# A nanobody against nucleoside 2-deoxyribosyltransferase

The starting design is a nanobody that sits on a helix of nucleoside 2-deoxyribosyltransferase from Gammaproteobacteria, touching it with all three CDR loops and part of the framework.

Target sequence: MEITNSKKLVCITGNVWTGSRDAPRRLLVNHGFVRPTWFTTRQHITDAEYRHIPEAAFHLARMNGEILASMDYHGDFMGIMHSDLALALDSAEIGALVVGPQEIAAQIAAKEARAILFTFKDSAMERSRLLDDAERNGQLHRIDVDMLQPGAWNDAYHQILKVIGL

Starting design: QVQLQESGGGLVQAGGSLRLSCAASAAIFRLDLMGWYRQAPGKERAAAAAATSDGKGYAADSVKGRFTISRDNAKNTVYLQMNSLKPEDTAVYYCAALGPGELNAKYWGQGTQVTVSS

Predicted complex (target, then binder):
């Protein structure tokens, strides 16, 4: 117990950009999850959830193995540092929560065996194979709700709680 | 399987220059990032310079202005021009590379010693 970090790492991805924000909010508020700060190389950001880093810092950090996950974003880069995940885990009562694109979730799952990934069953055929390795490793759970139906957010939230033991 | 071959290390007096080169052999696919690490005695290995596939070079603050990295994609080769060398630059210099989407160096050279005497 005292050596092993028992805090959870939850990633929500897939169709998350289009309407599943209620489950993330409830995890943050009701269970003490914390979101890691994201980095971006894009200048002039005002979003407190992101911190700017110069492009040089990104490439050197990448070489030094300091990046947990990253992706291209409109000619820039965005992602999460290992140290920012560690800070979130240290400050969280229960765990860290990442809500983002499949590319980010897949990279986190590849590096963090404790990561529990959630996506939605309403996928179109061959949308992405990015999560295939996480699925084979038992890290991916597909939430079985129709996000267009009343109550879908509550159902999604409860499915997540059941999987992560809360 | 990519293999990296460094050359150009050696002994040089403080204030002098060296040029390191590193060629990627048997590269079936394009490398995304190529660069140089250095490891001084008793210190952790750290990235000194990196070049992206578009040819842009980036240097760590400790060597900025003195080291210049350049990249020849046609030859899968990266060069490190090291000017105004200081005894503190004494280290084993390793070439390293990352393929597309990789977040850690996957390919490493054997290292070449650079020794800067006062």
């Amino acid at each position: 117990m005292e050596i092993t970090n028992s805090k959870k790492l939850v990633c929500i991805t897939g169709n998350v950009w289009t309407g599943s924000r209620d489950a993330p909010r409830r995890l943050l508020v009701n269970h003490g999850f914390v979101r890691p700060t994201w980095f971006t190389t894009r200048q002039h950001i005002t979003d407190a959830e992101y911190r700017h880093i110069p492009e040089a810092a990104f490439h050197l950090a990448r070489m030094n193995g300091e990046i947990l996950a990253s992706m291209d974003y409109h000619g820039d880069f965005m992602g999460i540092m290992h140290s920012d995940l560690a800070l979130a885990l240290d400050s969280a009562e229960i765990g860290a929560l990442v809500v983002g694109p499949q590319e980010i979730a897949a990279q986190i799952a590849a590096k963090e065996a404790r990561a529990i990934l959630f996506t939605f069953k309403d996928s179109a055929m061959e949308r992405s194979r990015l999560l295939d390795d996480a699925e084979r490793n038992g890290q991916l759970h597909r939430i079985d709700v129709d996000m267009l139906q009343p109550g879908a957010w509550n159902d999604a939230y409860h499915q997540i709680l059941k999987v992560i033991g809360l | 399987q990519v293999q990296l071959q460094e050359s150009g290390g050696g002994l040089v007096q403080a204030g002098g220059s060296l040029r390191l080169s590193c060629a990627a052999s048997a590269a079936i696919f394009r490398l995304d990032l190529m660069g140089w690490y250095r490891q001084a005695p008793g210190k952790e290995r750290a990235a000194a310079a990196a070049a992206t596939s578009d040819g842009k070079g980036y240097a760590a603050d400790s060597v900025k202005g003195r080291f210049t990295i350049s990249r020849d994609n046609a030859k899968n080769t990266v060069y490190l021009q090291m000017n105004s060398l200081k005894p503190e630059d004494t280290a084993v210099y390793y070439c390293a590379a990352l393929g597309p989407g990789e977040l850690n160096a996957k390919y490493w050279g054997q290292g070449t010693q650079v020794t800067v005497s006062s």

Numbering is sequential along each chain, not an antibody scheme. The target's Arg62 forms a salt bridge with binder Asp32 and hydrogen bonds with the CDR3 backbone, while its Met63 lies against binder Leu33, Tyr37, Ala47 and Ala50. CDR2 covers the target's Glu55, Ala56 and His59.

All structures and binding outcomes here are predicted; none is measured. Each variant is compared with its parent, the best design up to that point.

## Around the target's Arg62 and Met63

A50T+L98D changes Ala50 in CDR2, which rests on target Met63, and Leu98 in CDR3, which rests on target Arg62. The variant ranks lower and is dropped. It has no reliable modelled placement. A carboxylate may be costly to bury at 98, or threonine may crowd Met63, but the two effects cannot be separated.

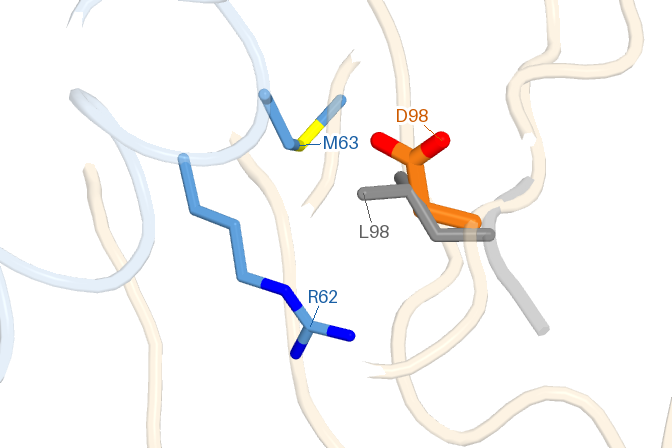
L98D laid onto the parent's pose, with the old side chain gray, the new one orange, and target Arg62 and Met63 blue. In every panel, a dashed line is a polar contact in that particular model; the text follows the consensus of the predictions, so the two can differ.

L98F puts an aromatic ring in place of the same leucine beside target Arg62. This is predicted to boost binding, and the variant becomes the parent. Phe98 reaches both Arg62 and Met63, although binder Ala50 loses touch with Met63. The broader nonpolar face probably covers these two long side chains better.

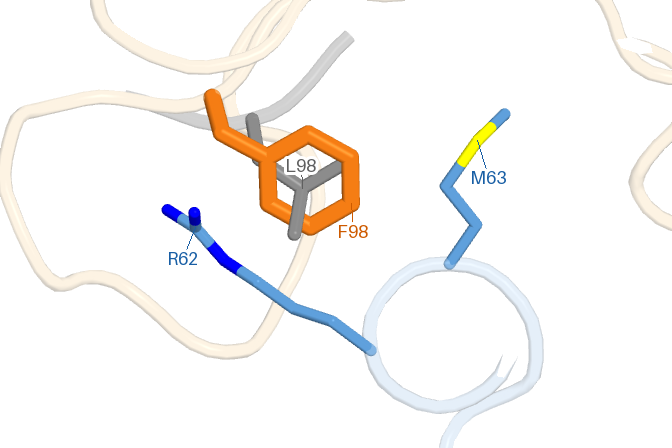
L98F beside target Arg62 and Met63.

L103G removes a CDR3 side chain that lies against target Arg62 and Ile67 in this parent. It ranks higher and is carried forward. Gly103 only grazes Arg62, so direct contacts do not explain the gain. Leucine may be an awkward fit on this partly charged surface.

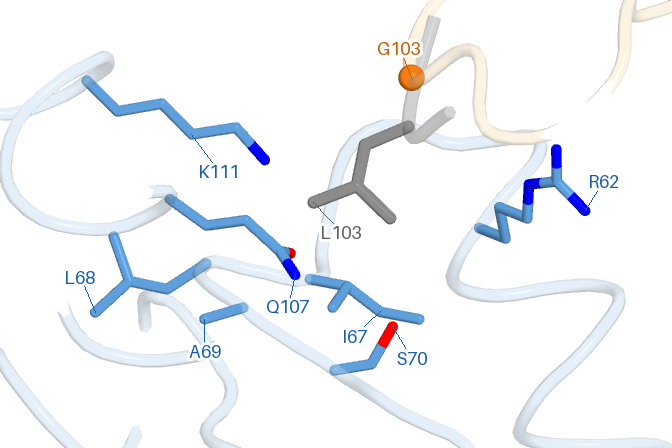
L103G with target Arg62, Ile67, Ser70 and Lys111 among the surrounding residues.

G103E adds an acidic side chain to that glycine at the edge of target Arg62. Predicted binding is essentially unchanged, so Gly103 stays. Glu103 makes a salt bridge with target Lys111, perhaps gaining only as much as it costs in lost hydration and flexibility. The position evidently has room for more than glycine.

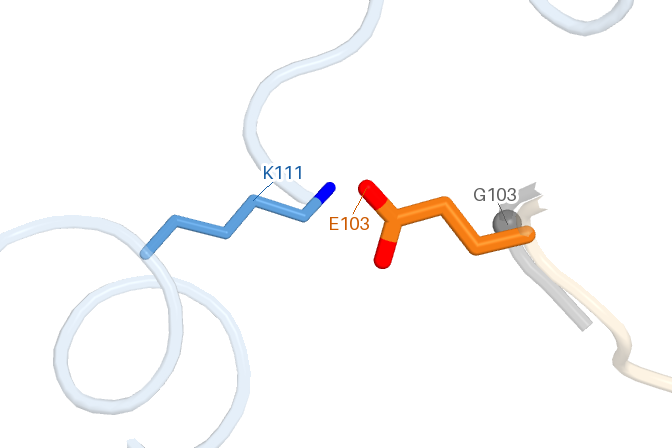
G103E and target Lys111.

D32V replaces the CDR1 aspartate that pairs with target Arg62. The variant ranks about level with the parent, which keeps Asp32. Valine makes no consistent contact with the target, suggesting that the salt bridge brings little net benefit here.

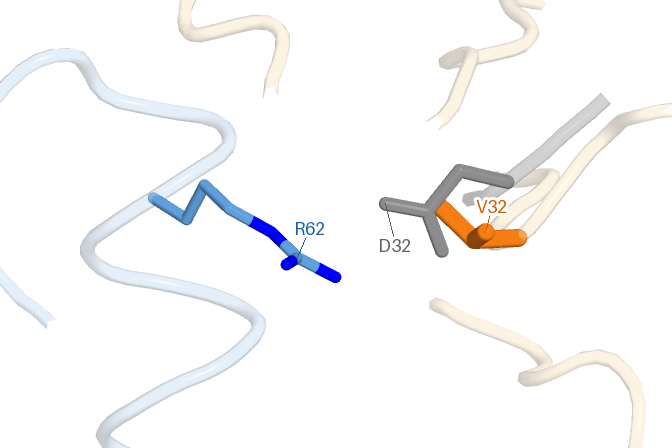
D32V and target Arg62.

A59L+F98Y alters Ala59 in CDR2, which skims target Ala56 and Leu60, and Phe98, which leans on target Met63. Predicted binding is sharply diminished, and neither swap is kept. No dependable pose emerges. Leucine could crowd the helix, or the tyrosine hydroxyl could be buried without a partner.

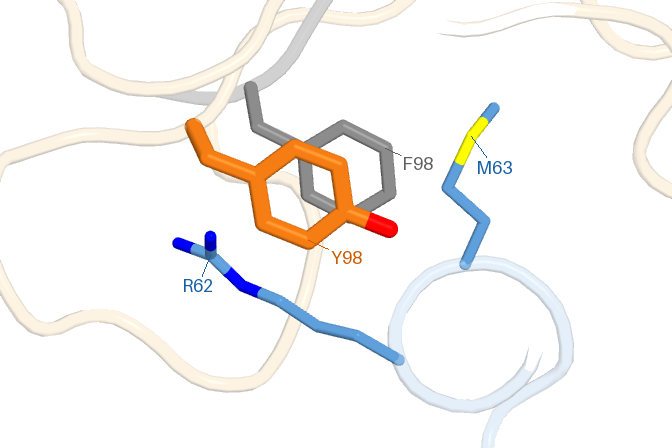
F98Y beside target Arg62 and Met63.

In E102W+G103D, the binder gives up Glu102, whose backbone hydrogen-bonds to target Arg62, and Gly103, which just brushes that residue. The pair ranks lower, leaving the parent in place. Trp102 contacts target Phe58, Arg62, Ser70 and Gln107, and Asp103 forms a salt bridge with Lys111. These additions may fail to repay the lost backbone hydrogen bond, though either swap could be responsible.

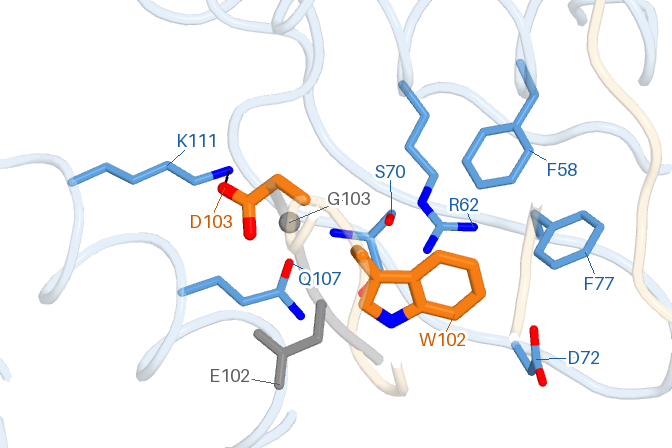
E102W+G103D near target Phe58, Arg62, Ser70, Gln107 and Lys111, with the parent laid onto the new pose.

## CDR1 and CDR2 at the target's His59

L33D+E102Q swaps Leu33, which touches target His59 and Met63, along with Glu102, a backbone partner of target Arg62. It ranks far lower and is discarded. The binder cannot be placed with confidence. A charge at the nonpolar contact made by Leu33 is a plausible cause, but that swap is not tested alone.

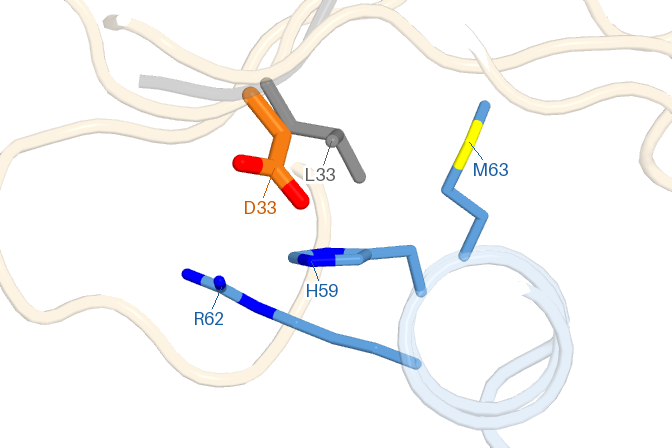
L33D with target His59, Arg62 and Met63.

T52S+Y58A shortens two CDR2 side chains. Thr52 lies on target His59, while Tyr58 covers Glu55, Ala56 and His59 and hydrogen-bonds to Glu55. The result is a steep fall in predicted binding, and the parent stands. There is no convincing pose, probably because the swaps together strip away much of the surface CDR2 offers the helix.

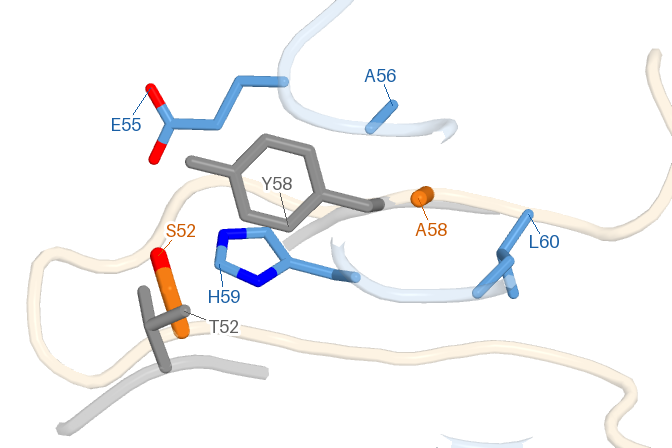
T52S+Y58A facing target Glu55, Ala56, His59 and Leu60.

## The tip of CDR3

G101Y installs a large ring at a glycine that makes only glancing contact with target Arg62. The swap is predicted to diminish binding and is not retained. Tyr101 finds no stable partner on the target. The loop may need glycine's backbone freedom at this point.

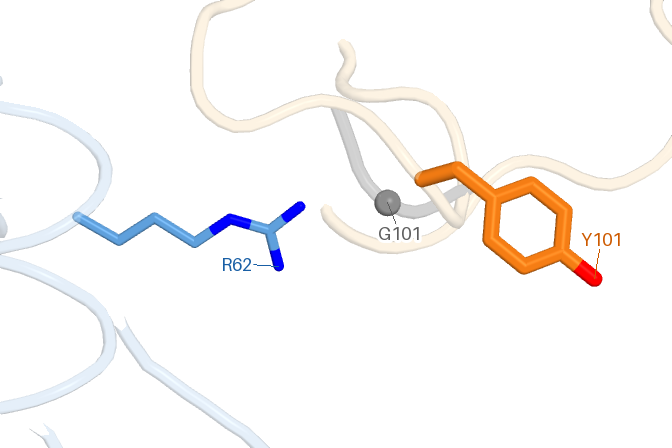
G101Y and target Arg62.

P100R replaces the neighboring proline, which has no lasting contact with the target. This variant ranks higher and takes over as parent. Arg100 lies against target Asp72 and Phe77 and forms a salt bridge with Asp72.

The pose shifts as well. The backbone of binder Gly101 hydrogen-bonds to target Ser70, Ala50 regains target Met63, and Tyr58 reaches target Leu60. In exchange, binder Tyr37 loses its packing against Met63, and the hydrogen bonds from Ala47 to target Asn64 and from Tyr58 to target Glu55 disappear. The new hold on the target's strands likely outweighs these losses along the helix.

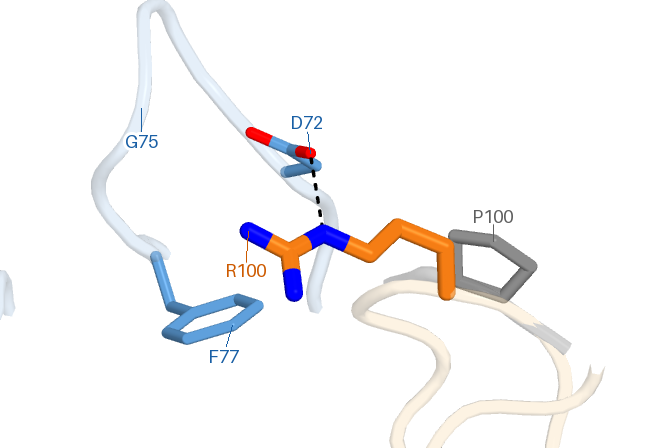
P100R near target Asp72, Gly75 and Phe77, with the parent laid onto the new pose.

## The helix face from His59 to Met63

D32E lengthens the binder's acidic partner for target Arg62 by one carbon. It ranks lower, so Asp32 remains. The salt bridge survives, but the pose moves. Binder Leu33, Tyr37 and Ala47 recover contacts with the helix, while Ala50, Tyr58 and Phe98 lose theirs with target Met63, Leu60 and Arg62, respectively. Accommodating the longer bridge may push the binder into a poorer fit.

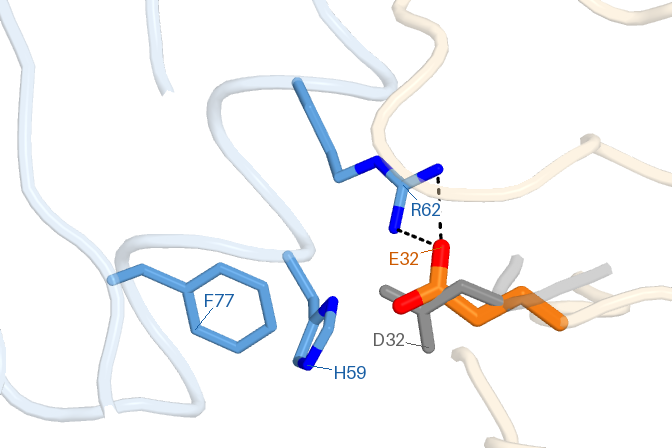
D32E with target His59, Arg62 and Phe77.

L33Q+R100P changes Leu33, now against target Arg62, and reverts Arg100, the partner of target Asp72 and Phe77. Predicted binding drops heavily, and the variant is set aside with no trustworthy pose. Proline cannot form the Asp72 salt bridge, but earlier parents dock with Pro100, so the polar residue at 33 probably contributes too.

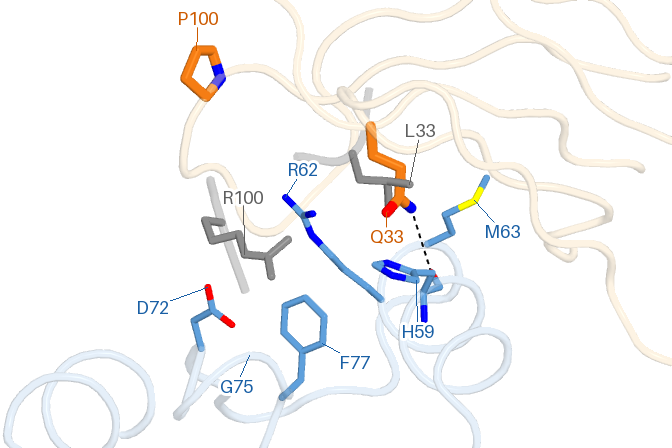
L33Q+R100P with target His59, Arg62, Met63, Asp72 and Phe77.

T52Q places a longer amide side chain where Thr52 meets target His59. The variant ranks far below the parent and is not adopted. Gln52 keeps that contact and adds a hydrogen bond to His59, and the binder gains contacts at target Met63 and Asn64. However, Tyr58 leaves target Leu60, and CDR3 loses two of the parent's backbone hydrogen bonds, from Gly101 to target Met71 and from Gly103 to target Ser70. Gains on the helix seem to come at the expense of the strand.

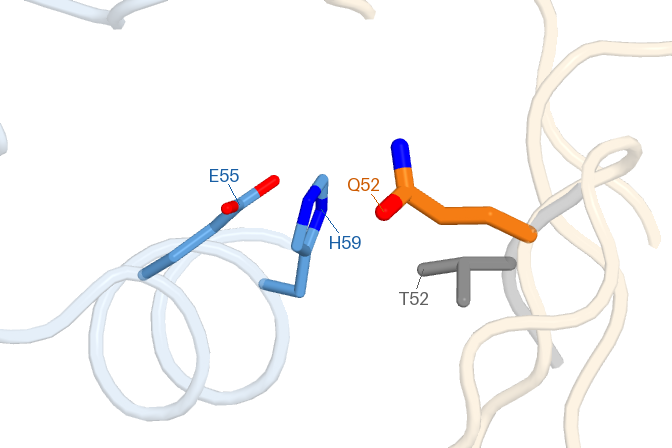
T52Q beside target Glu55 and His59.

T52Q+F98W combines the same swap at target His59 with a larger ring in place of Phe98, which touches target Arg62. Together they are predicted to boost binding, and both are kept. Trp98 spans Arg62 and Met63, while Gln52 rests on His59 without the hydrogen bond. The strand contacts survive, the Gly99 backbone hydrogen-bonds to Arg62, and binder Asn104 bonds to the backbone of target Ile67.

Since T52Q alone does so poorly, the recovery points to tryptophan, which may seat CDR3 more firmly. Whether Gln52 helps alongside it is untested.

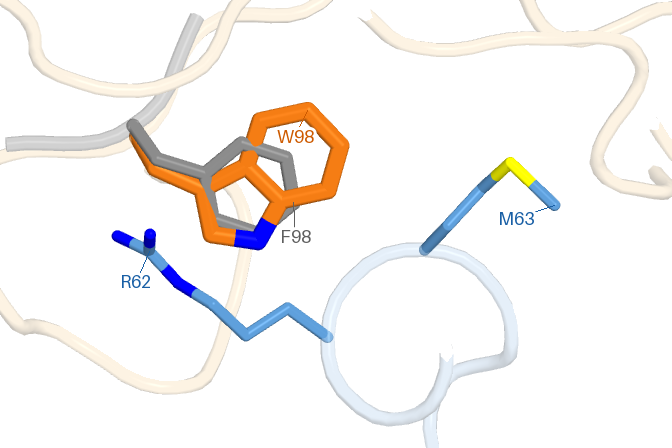
F98W beside target Arg62 and Met63.

## The whole interface

The best design carries T52Q+L98W+P100R+L103G. It ranks far higher than the start, and its interface is predicted with moderate confidence.

Final design: QVQLQESGGGLVQAGGSLRLSCAASAAIFRLDLMGWYRQAPGKERAAAAAAQSDGKGYAADSVKGRFTISRDNAKNTVYLQMNSLKPEDTAVYYCAAWGRGEGNAKYWGQGTQVTVSS

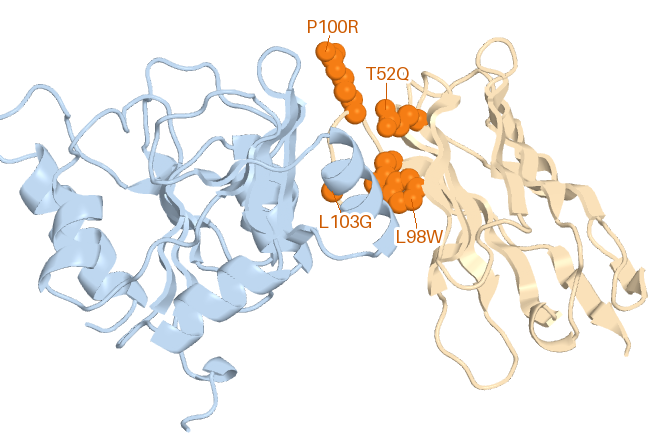
The final complex, with the target pale blue, the binder pale orange, and side chains that differ from the start as orange spheres.

The predictions favor a binder that covers the target's His59, Arg62 and Met63 while holding the strand from Ser70 to Asp72. On the binder, that means a large aromatic residue at 98, arginine at 100 to meet Asp72, and glycine at 101, where the backbone bonds to the strand. Glycine at 103 is preferred to leucine, with glutamate about equal where tested. Leu33 and Tyr58 look worth keeping for their packing, though the evidence comes from paired swaps.

The predictions disfavor glutamate at 32, tyrosine at 101, and glutamine at 52 without Trp98. Less certainly, they argue against polar residues at 33 and aspartate or tyrosine at 98. An added salt bridge or hydrogen bond does not by itself raise predicted binding, especially when CDR3 backbone bonds are lost in exchange.